# Nanobody binding to an acetyltransferase

The target is an acetyltransferase from Alphaproteobacteria, possibly one domain of it.

Target sequence: MNADDAPIFGLRHRLTRMAWGITWMLLASWTQPFHGWRRFLLRVFGAKVGRGVYVAPSARIWYPGTLTLKDFCAIADHADIYSMGEIVIGRHAVISKRAHICTGTHDINDTRFQLTTAPIHIGDYAWIAADAFVGPGVTVGEGAVLGTHAVTVKDLAPWTVYIGNPCREIKKRKSFERHDEPVRGWRESRRPAGG

Starting nanobody, numbered sequentially along the chain: QVQLQESGGGLVQAGGSLRLSCAASGRSYSILLVGWYRQAPGKERELVATIFDDGDTYYADSVRGRFTIARDNAKNTVYLQMNSLNPEDTAVYYCNAMVEDRPIGLKDDYWGQGTQVTVSS

Backbone model:
Amino acid sequence: MNADDAPIFGLRHRLTRMAWGITWMLLASWTQPFHGWRRFLLRVFGAKVGRGVYVAPSARIWYPGTLTLKDFCAIADHADIYSMGEIVIGRHAVISKRAHICTGTHDINDTRFQLTTAPIHIGDYAWIAADAFVGPGVTVGEGAVLGTHAVTVKDLAPWTVYIGNPCREIKKRKSFERHDEPVRGWRESRRPAGG
Amino acid sequence: QVQLQESGGGLVQAGGSLRLSCAASGRSYSILLVGWYRQAPGKERELVATIFDDGDTYYADSVRGRFTIARDNAKNTVYLQMNSLNPEDTAVYYCNAMVEDRPIGLKDDYWGQGTQVTVSS
Repeated sequence: MNADDAPIFGLRHRLTRMAWGITWMLLASWTQPFHGWRRFLLRVFGAKVGRGVYVAPSARIWYPGTLTLKDFCAIADHADIYSMGEIVIGRHAVISKRAHICTGTHDINDTRFQLTTAPIHIGDYAWIAADAFVGPGVTVGEGAVLGTHAVTVKDLAPWTVYIGNPCREIKKRKSFERHDEPVRGWRESRRPAGG
Repeated sequence: QVQLQESGGGLVQAGGSLRLSCAASGRSYSILLVGWYRQAPGKERELVATIFDDGDTYYADSVRGRFTIARDNAKNTVYLQMNSLNPEDTAVYYCNAMVEDRPIGLKDDYWGQGTQVTVSS
């Protein structure tokens, strides 16, 4: 086995990930009302977590050590944050239910089928809708919207709406002036949906 | 919160037409777009058509020219007119509304319960 096929991560990293998974399952996955506790656990395991960040108890974070969550962003139920590489999620960005933010892939054109990673940056105010997929190395521009069930493996322009699989640029999102109103509902409304 | 109710599904012969409705209720935030999706047995859910708050529309290649999405603002309802149906259009059809409370606030999407469309040969 050569370096291209070798485990990307050493034993210490793998043990840390195992400890993280167990810790989240046992101490966080049932803690719906305790938002600060989940942020604390993420920080202890190396994530950079800003003020007012929401992470659903059912969210799956592969490894906190490469994750940055800026102020007031949200990760909703069952979102899969596959942080093999670095992931940065901007202020007020929303990662909706069951969305996939995936920094890793295999090169299917290489007979060795090697695992590769590339960082993902989700801009401030971006919205990754339910069941959407963001692939490795993608930069999602400030205020961009990736629609429900949409898939991107390419960068998204700021303040632009993309839909479909594969996604297509459909229109500019109406930009908005910043507003000082508190973020309402998403923190209190992140209880498991009845549907 | 926004609640969505689909209707208009049913059984139709190939070449026929159906009109699906998605009625939105609840007082809530600005709806950015409404999309129709479909899921055939054993397949992944796929986008069929989208209508935006300004009236712009989008259609998947598989339905282009056969399906038309339209909105009735007075009834707060989005319609999907499906013409020239073929058996491959058989699926459960769902509407989805992407809701945005600008500039900061609730950003979520809501699904209806789905309506079955069956096209017989």

All structures and binding effects here are computed rather than measured, and may be mistaken.

## CDR2 and CDR3 contacts

The first mutant is F52Y+D54E, in CDR2. Phe52 packs against target Val161, Ile170 and Lys171, and Asp54 forms a salt bridge with that lysine. Predicted affinity falls sharply from the starting design. No reliable pose emerges; the added hydroxyl or the longer acid may fit poorly, but their effects cannot be separated.

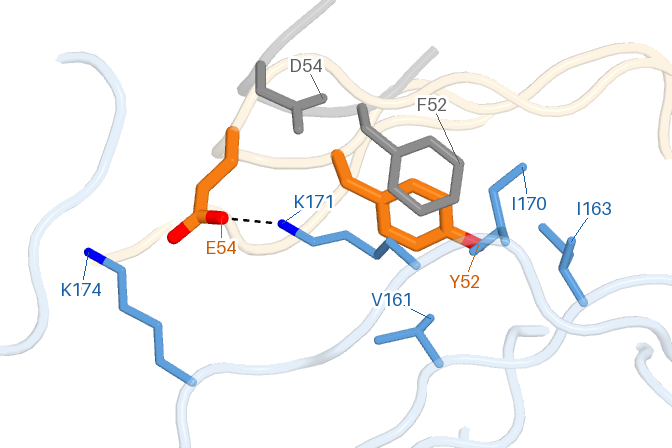
F52Y+D54E near target Val161, Ile170 and Lys171, with old side chains gray, new ones orange and target residues blue. Each close-up shows one of several predicted models, with close polar atoms joined by dashes; the text counts only contacts that most of the models share.

K107L changes a CDR3 lysine that lies against target Val94 and Trp127. The mutant scores far above the starting design and becomes the template for further mutations. Leucine keeps both contacts as the pose shifts, while binder Leu32 reaches target Val145 and binder Arg102 hydrogen-bonds to the backbone of target His92 and Tyr125. This greasy patch probably suits leucine better than a charge with no partner.

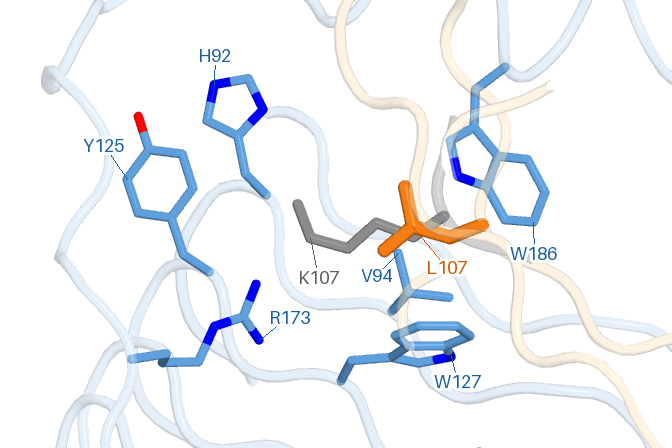
K107L beside target Val94 and Trp127.

G105D+L107R replaces that leucine and a CDR3 glycine that grazes target Gly185, Trp186 and Ser189. Computed binding goes up, making this the template. Asp105 hydrogen-bonds to target His92. Arg107 keeps the packing and bonds to the backbone of target His92, Tyr125 and Ala126, while its own backbone bonds to target Trp186. These gains seem to outweigh a few contacts lost elsewhere, though neither mutation can be credited alone.

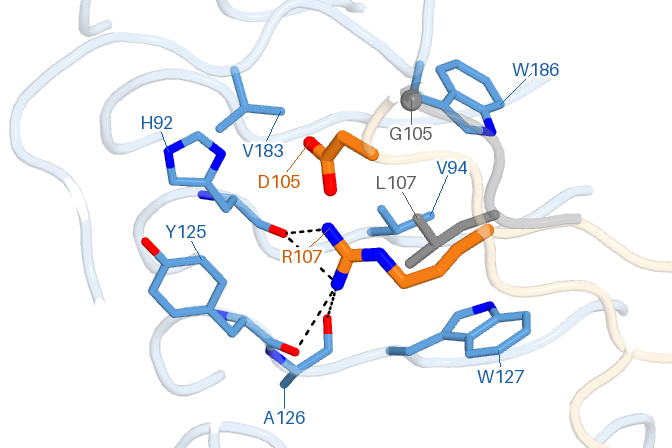
G105D+L107R among target His92, Val94, Tyr125, Ala126 and Trp127.

F52D puts an acid in place of the CDR2 ring that covers target Val161, Ile170 and Lys171. It scores below the template. Asp52 and binder Asp53 both pair with Lys171, but binder Asp56 loses its bridge, and position 52 leaves the two hydrophobic residues. Extra charge is apparently a poor substitute for the ring's packing.

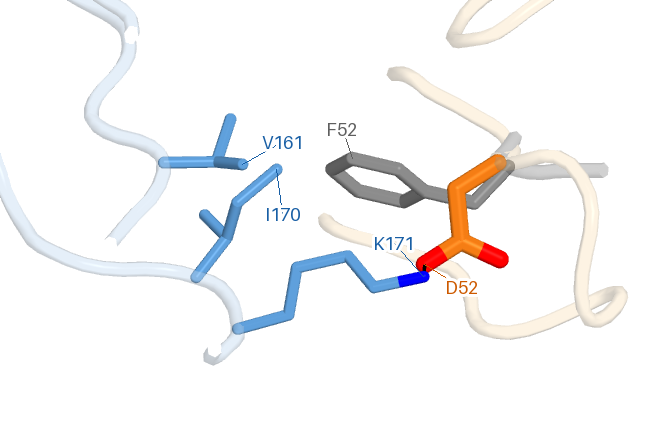
F52D facing target Val161, Ile170 and Lys171.

In CDR3, D108G removes a side chain that forms a salt bridge with target Lys97. Predicted affinity falls steeply. Gly108 only brushes target Val94, Ser96 and Trp127, the pose moves, and binder Arg107 loses its bond to target Tyr125. Glycine may loosen the loop, so the missing bridge need not be the cause.

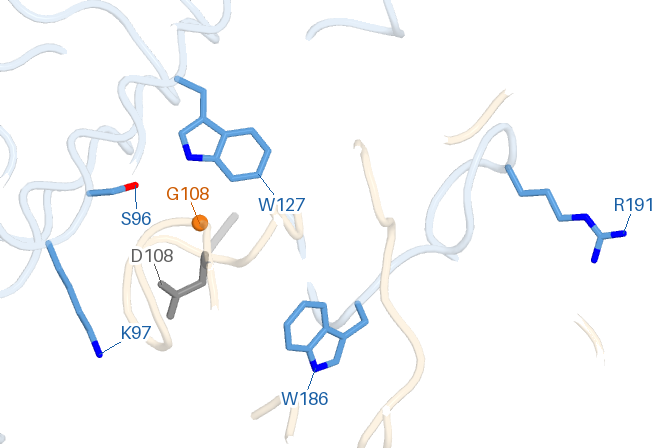
D108G near target Ser96, Lys97 and Trp127.

## Around target Thr148

M98Q alters a CDR3 methionine nestled against target Trp127, Ala129 and Gly147. Computed binding goes far down, and the model finds no dependable pose. Glutamine is similar in length, so the likely problem is a polar amide in a nonpolar site.

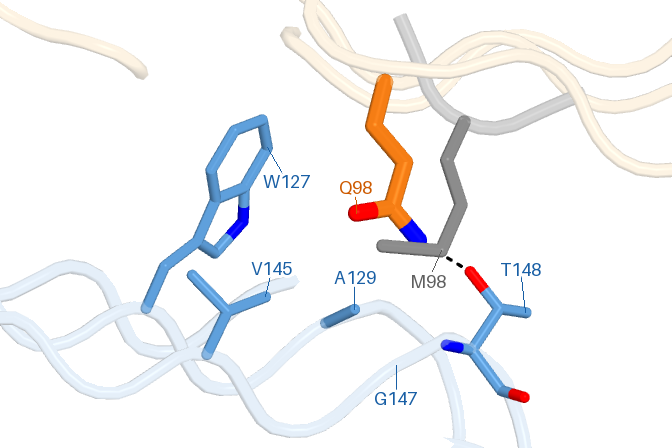
M98Q beside target Trp127, Ala129 and Gly147.

N96G+R107I changes two CDR3 residues. Asn96 packs against and hydrogen-bonds to target Thr148, while Arg107 bonds to the target backbone beside Trp127. The pair scores far below the template. Its placement is uncertain, but neither new side chain can form hydrogen bonds, and either loss could be responsible.

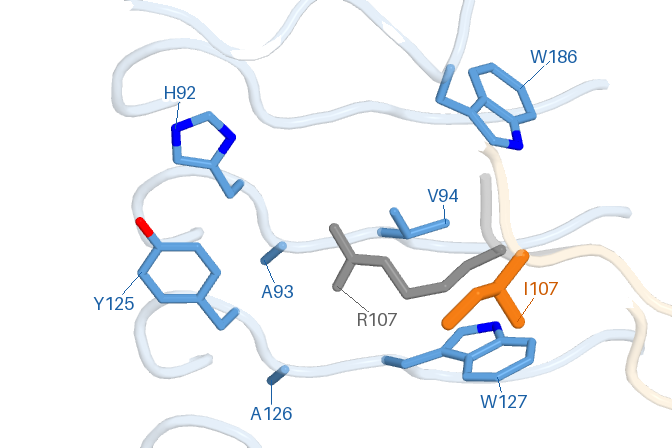
R107I, laid onto the template's pose, near target His92, Tyr125, Ala126 and Trp127.

P103R+D109S is also in CDR3, where Pro103 has no stable contact and Asp109 lightly touches target Lys97, Ala130 and Thr148. Predicted affinity rises, and this mutant becomes the template. Arg103 only grazes target Pro182, and Ser109 stays loosely beside Ala130 and Thr148. Binder Trp111 gains a hydrogen bond to target Asp131, and binder Asp105 packs against target His92. Removing an acid near Asp131 may help. Binder Asp108 loses its salt bridge, which therefore looks dispensable.

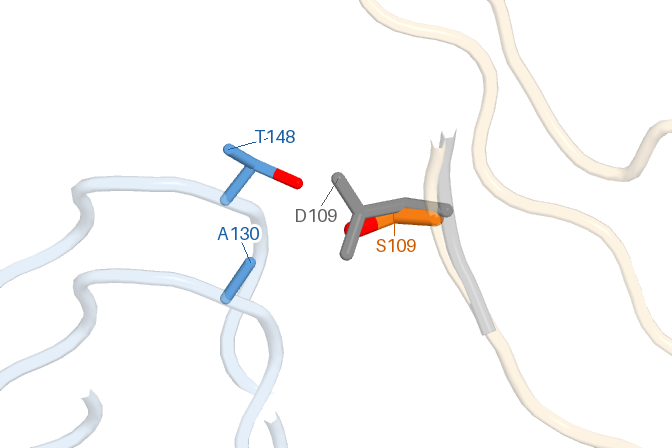
D109S beside target Ala130 and Thr148.

## The CDR loops and their edges

Y58N+R107D swaps the CDR2 tyrosine resting on target Ile163 and Ile170, along with the arginine bonded to the backbone of target His92, Tyr125 and Ala126. Computed binding goes down heavily. In a shifted pose, Asn58 still touches both isoleucines, but Asp107 abandons the arginine's site for target Lys97. An acid cannot donate those hydrogen bonds, which probably matters, although the smaller residue at 58 may contribute.

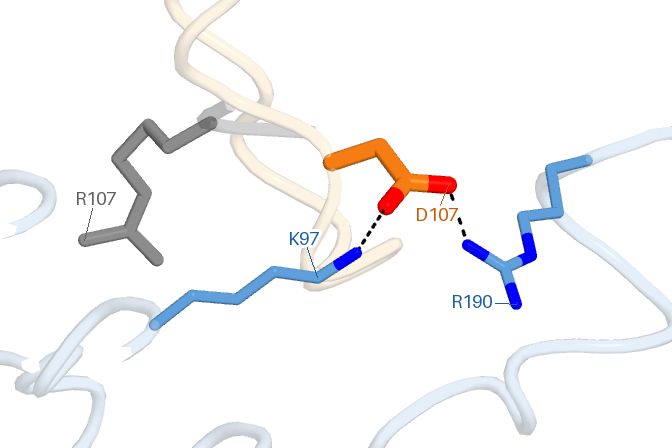
R107D near target Lys97 and Arg190, with the old binder laid onto the new pose.

R103K keeps the charge of a CDR3 residue that just reaches target Pro182. The mutant scores level with the template, which is retained. The Lys103 backbone bonds to target Arg178, while binder Asp105 slips off target Pro182 and Gly185. These small changes may cancel.

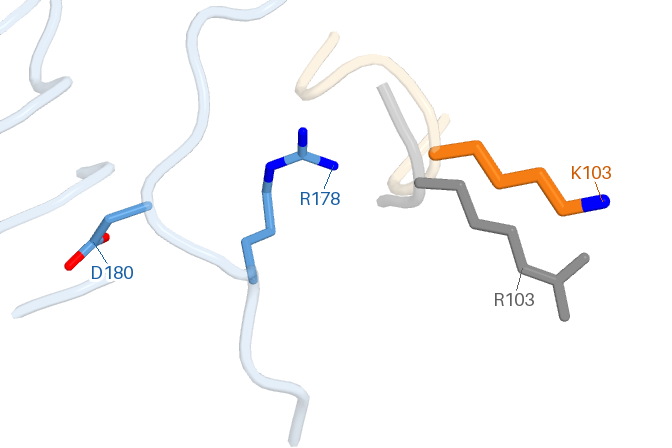
R103K near target Arg178 and Asp180.

L32W+L33Y enlarges two CDR1 leucines. Leu32 skims target Trp127 and Arg173, and Leu33 skims target Val161 and Ile163. Predicted affinity holds steady, so neither mutation is kept. Trp32 packs against target Trp127, Val145 and Val161, while Tyr33 hardly meets Ile163. The contacts do not explain why the added packing brings no gain.

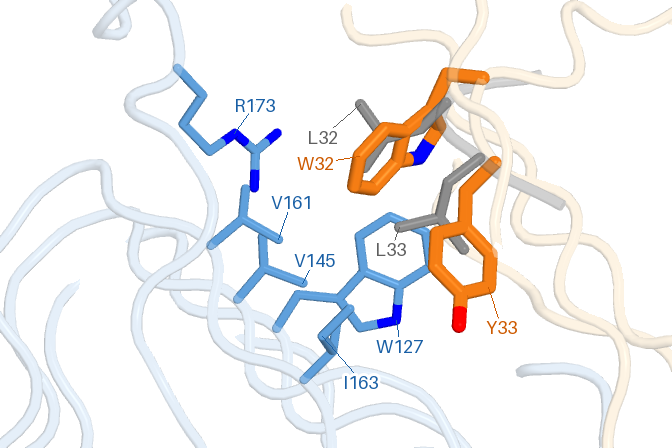
L32W+L33Y near target Trp127, Val145, Val161 and Ile163.

L32F+D105Y changes the same loosely placed Leu32, plus the aspartate that bonds to target His92 and lies against target Pro182 and Gly185. Computed binding is essentially unchanged, and the template stays. Phe32 meets target Val161. Tyr105 packs against target His92, Tyr125 and Phe176 and bonds to the backbone of target Glu177, plausibly trading one set of useful contacts for another.

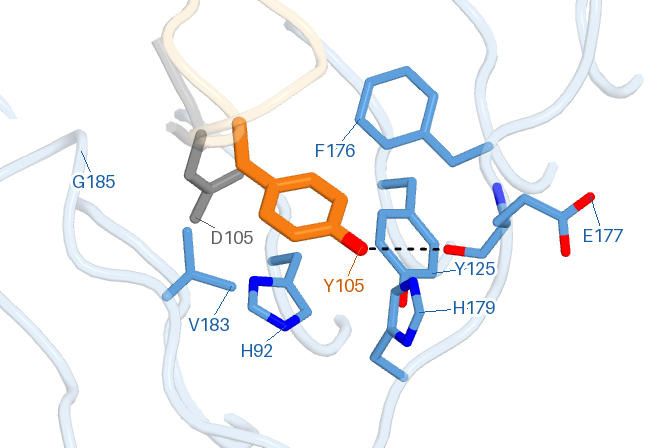
D105Y among target His92, Tyr125, Phe176 and Glu177.

## CDR3 and the target's C-terminal stretch

With L106F+D108W, aromatic rings replace Leu106, which rests on target Ser189, and Asp108, which now only skims target Trp127. The mutant ties with the template and is not carried forward. Phe106 has no lasting contact, while Trp108 reaches target Arg191 and Ala193. Position 108 apparently does not need an acid, consistent with glycine's cost coming from flexibility.

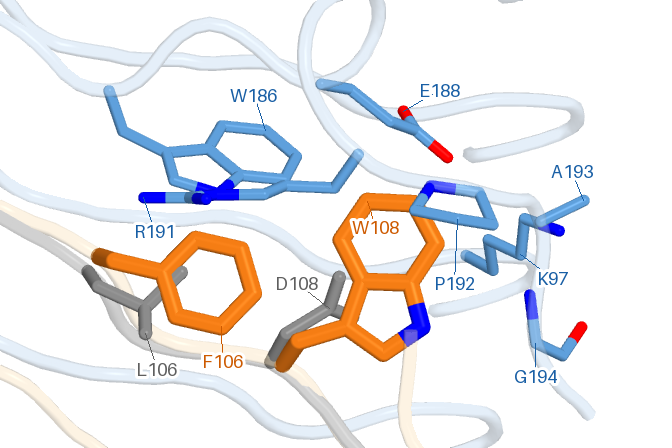
L106F+D108W near target Trp186, Arg191 and Ala193.

V99M+D105T alters Val99, at the edge of target Trp127, and Asp105, with its bond to target His92. Predicted affinity falls. Met99 remains peripheral, Thr105 makes only glancing contact with target His92, Val94 and Val183, and the pose shifts. Threonine seems to offer neither aspartate's hydrogen bond nor tyrosine's packing, though Met99 could share the cost.

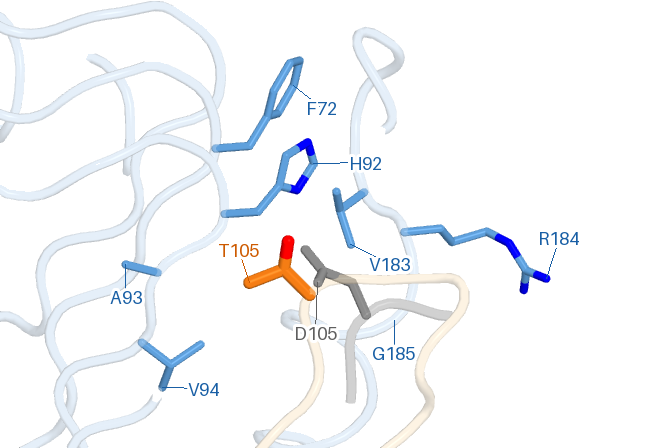
D105T near target His92, Val94 and Val183.

## CDR1 and both ends of the CDR3 loop

L33G+N96R combines a CDR1 position in light contact with target Val161 and Ile163 and the asparagine bonded to target Thr148. This mutant scores far below the template and cannot be placed with confidence. Arginine may crowd Thr148, or glycine may slacken CDR1. Both mutants lacking Asn96 lose their pose, which points to that residue without isolating it.

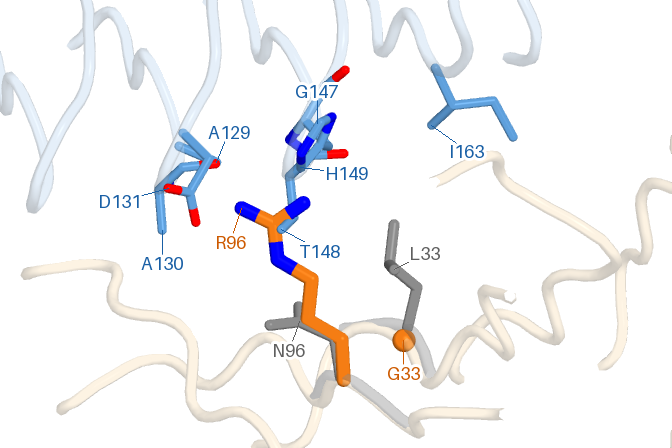
L33G+N96R, laid onto the template's pose, near target Thr148, His149 and Ile163.

R103P+S109T restores proline where Arg103 grazes target Pro182, and adds a methyl group to the serine near target Ala130 and Thr148. Computed binding stays about the same, as does the choice of template. Pro103 remains marginal, and Thr109 packs against Ala130. This suggests that the earlier gain from P103R+D109S owes more to replacing Asp109 than to adding arginine.

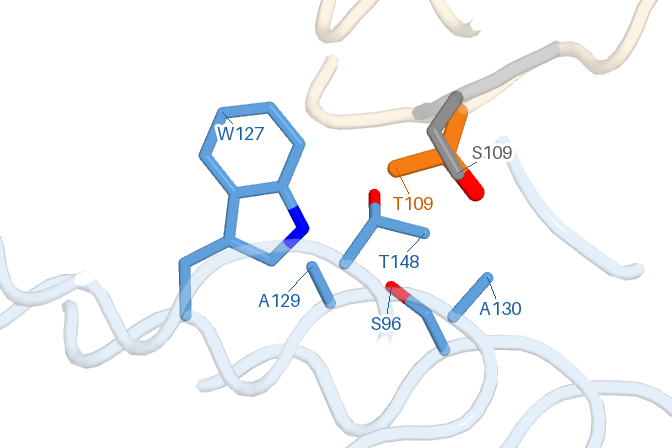
S109T beside target Ala130 and Thr148.

R103K+I104E changes that same arginine and its neighbor Ile104, which has no consistent target contact. Predicted affinity shows no real change, and the mutations are dropped. Both new residues brush target Val183, and Glu104 also brushes target Trp186. This part of the loop is probably too exposed for side-chain identity to matter much.

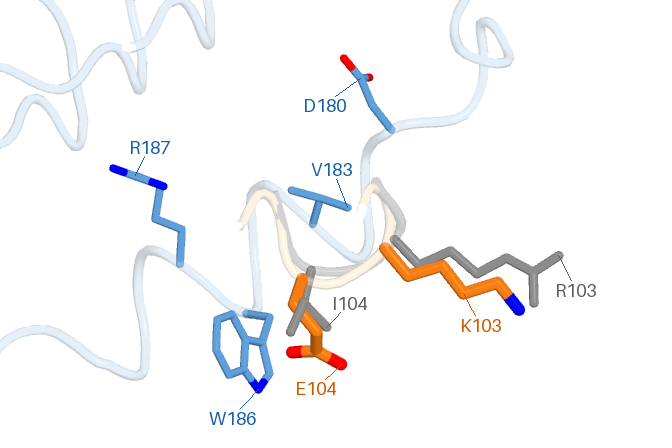
R103K+I104E near target Val183 and Trp186.

## What the predictions favor

The best design carries P103R+G105D+K107R+D109S. It scores far above the starting nanobody and has a confidently modelled interface.

Final sequence: QVQLQESGGGLVQAGGSLRLSCAASGRSYSILLVGWYRQAPGKERELVATIFDDGDTYYADSVRGRFTIARDNAKNTVYLQMNSLNPEDTAVYYCNAMVEDRRIDLRDSYWGQGTQVTVSS

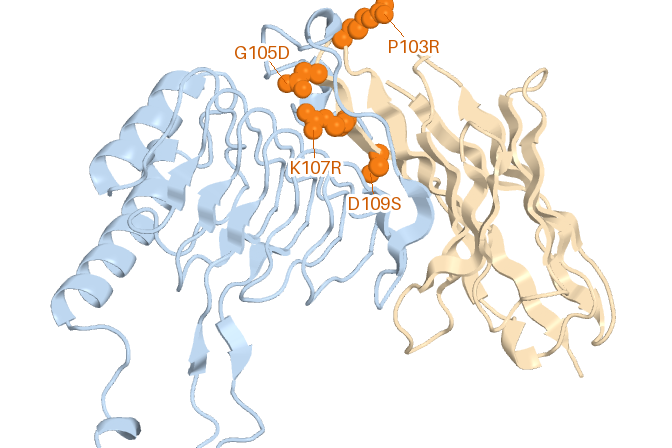
The final complex, with the target pale blue, the binder pale orange and side chains that differ from the start as orange spheres.

The predictions favor nonpolar packing around target Trp127, supplied by binder Met98 and the stem of Arg107. Leucine also serves at 107, but arginine adds hydrogen bonds to the target backbone. Binder position 105 suits a residue that engages target His92, as aspartate or tyrosine does.

At target Thr148, the favored partners are binder Asn96 and framework Tyr37 and Trp111, with a small neutral residue at 109. In CDR2, Phe52 and Tyr58 cover the target's Val161, Ile163 and Ile170 patch, while Asp54 and Asp56 pair with target Lys171. Binder positions 32, 103 and 104 appear tolerant.

The clearest things to avoid are a polar amide at binder position 98, glycine at 108 and an acid at 52. Paired mutations also argue, less directly, against replacing Asn96, placing an acid or isoleucine at 107, or using threonine at 105.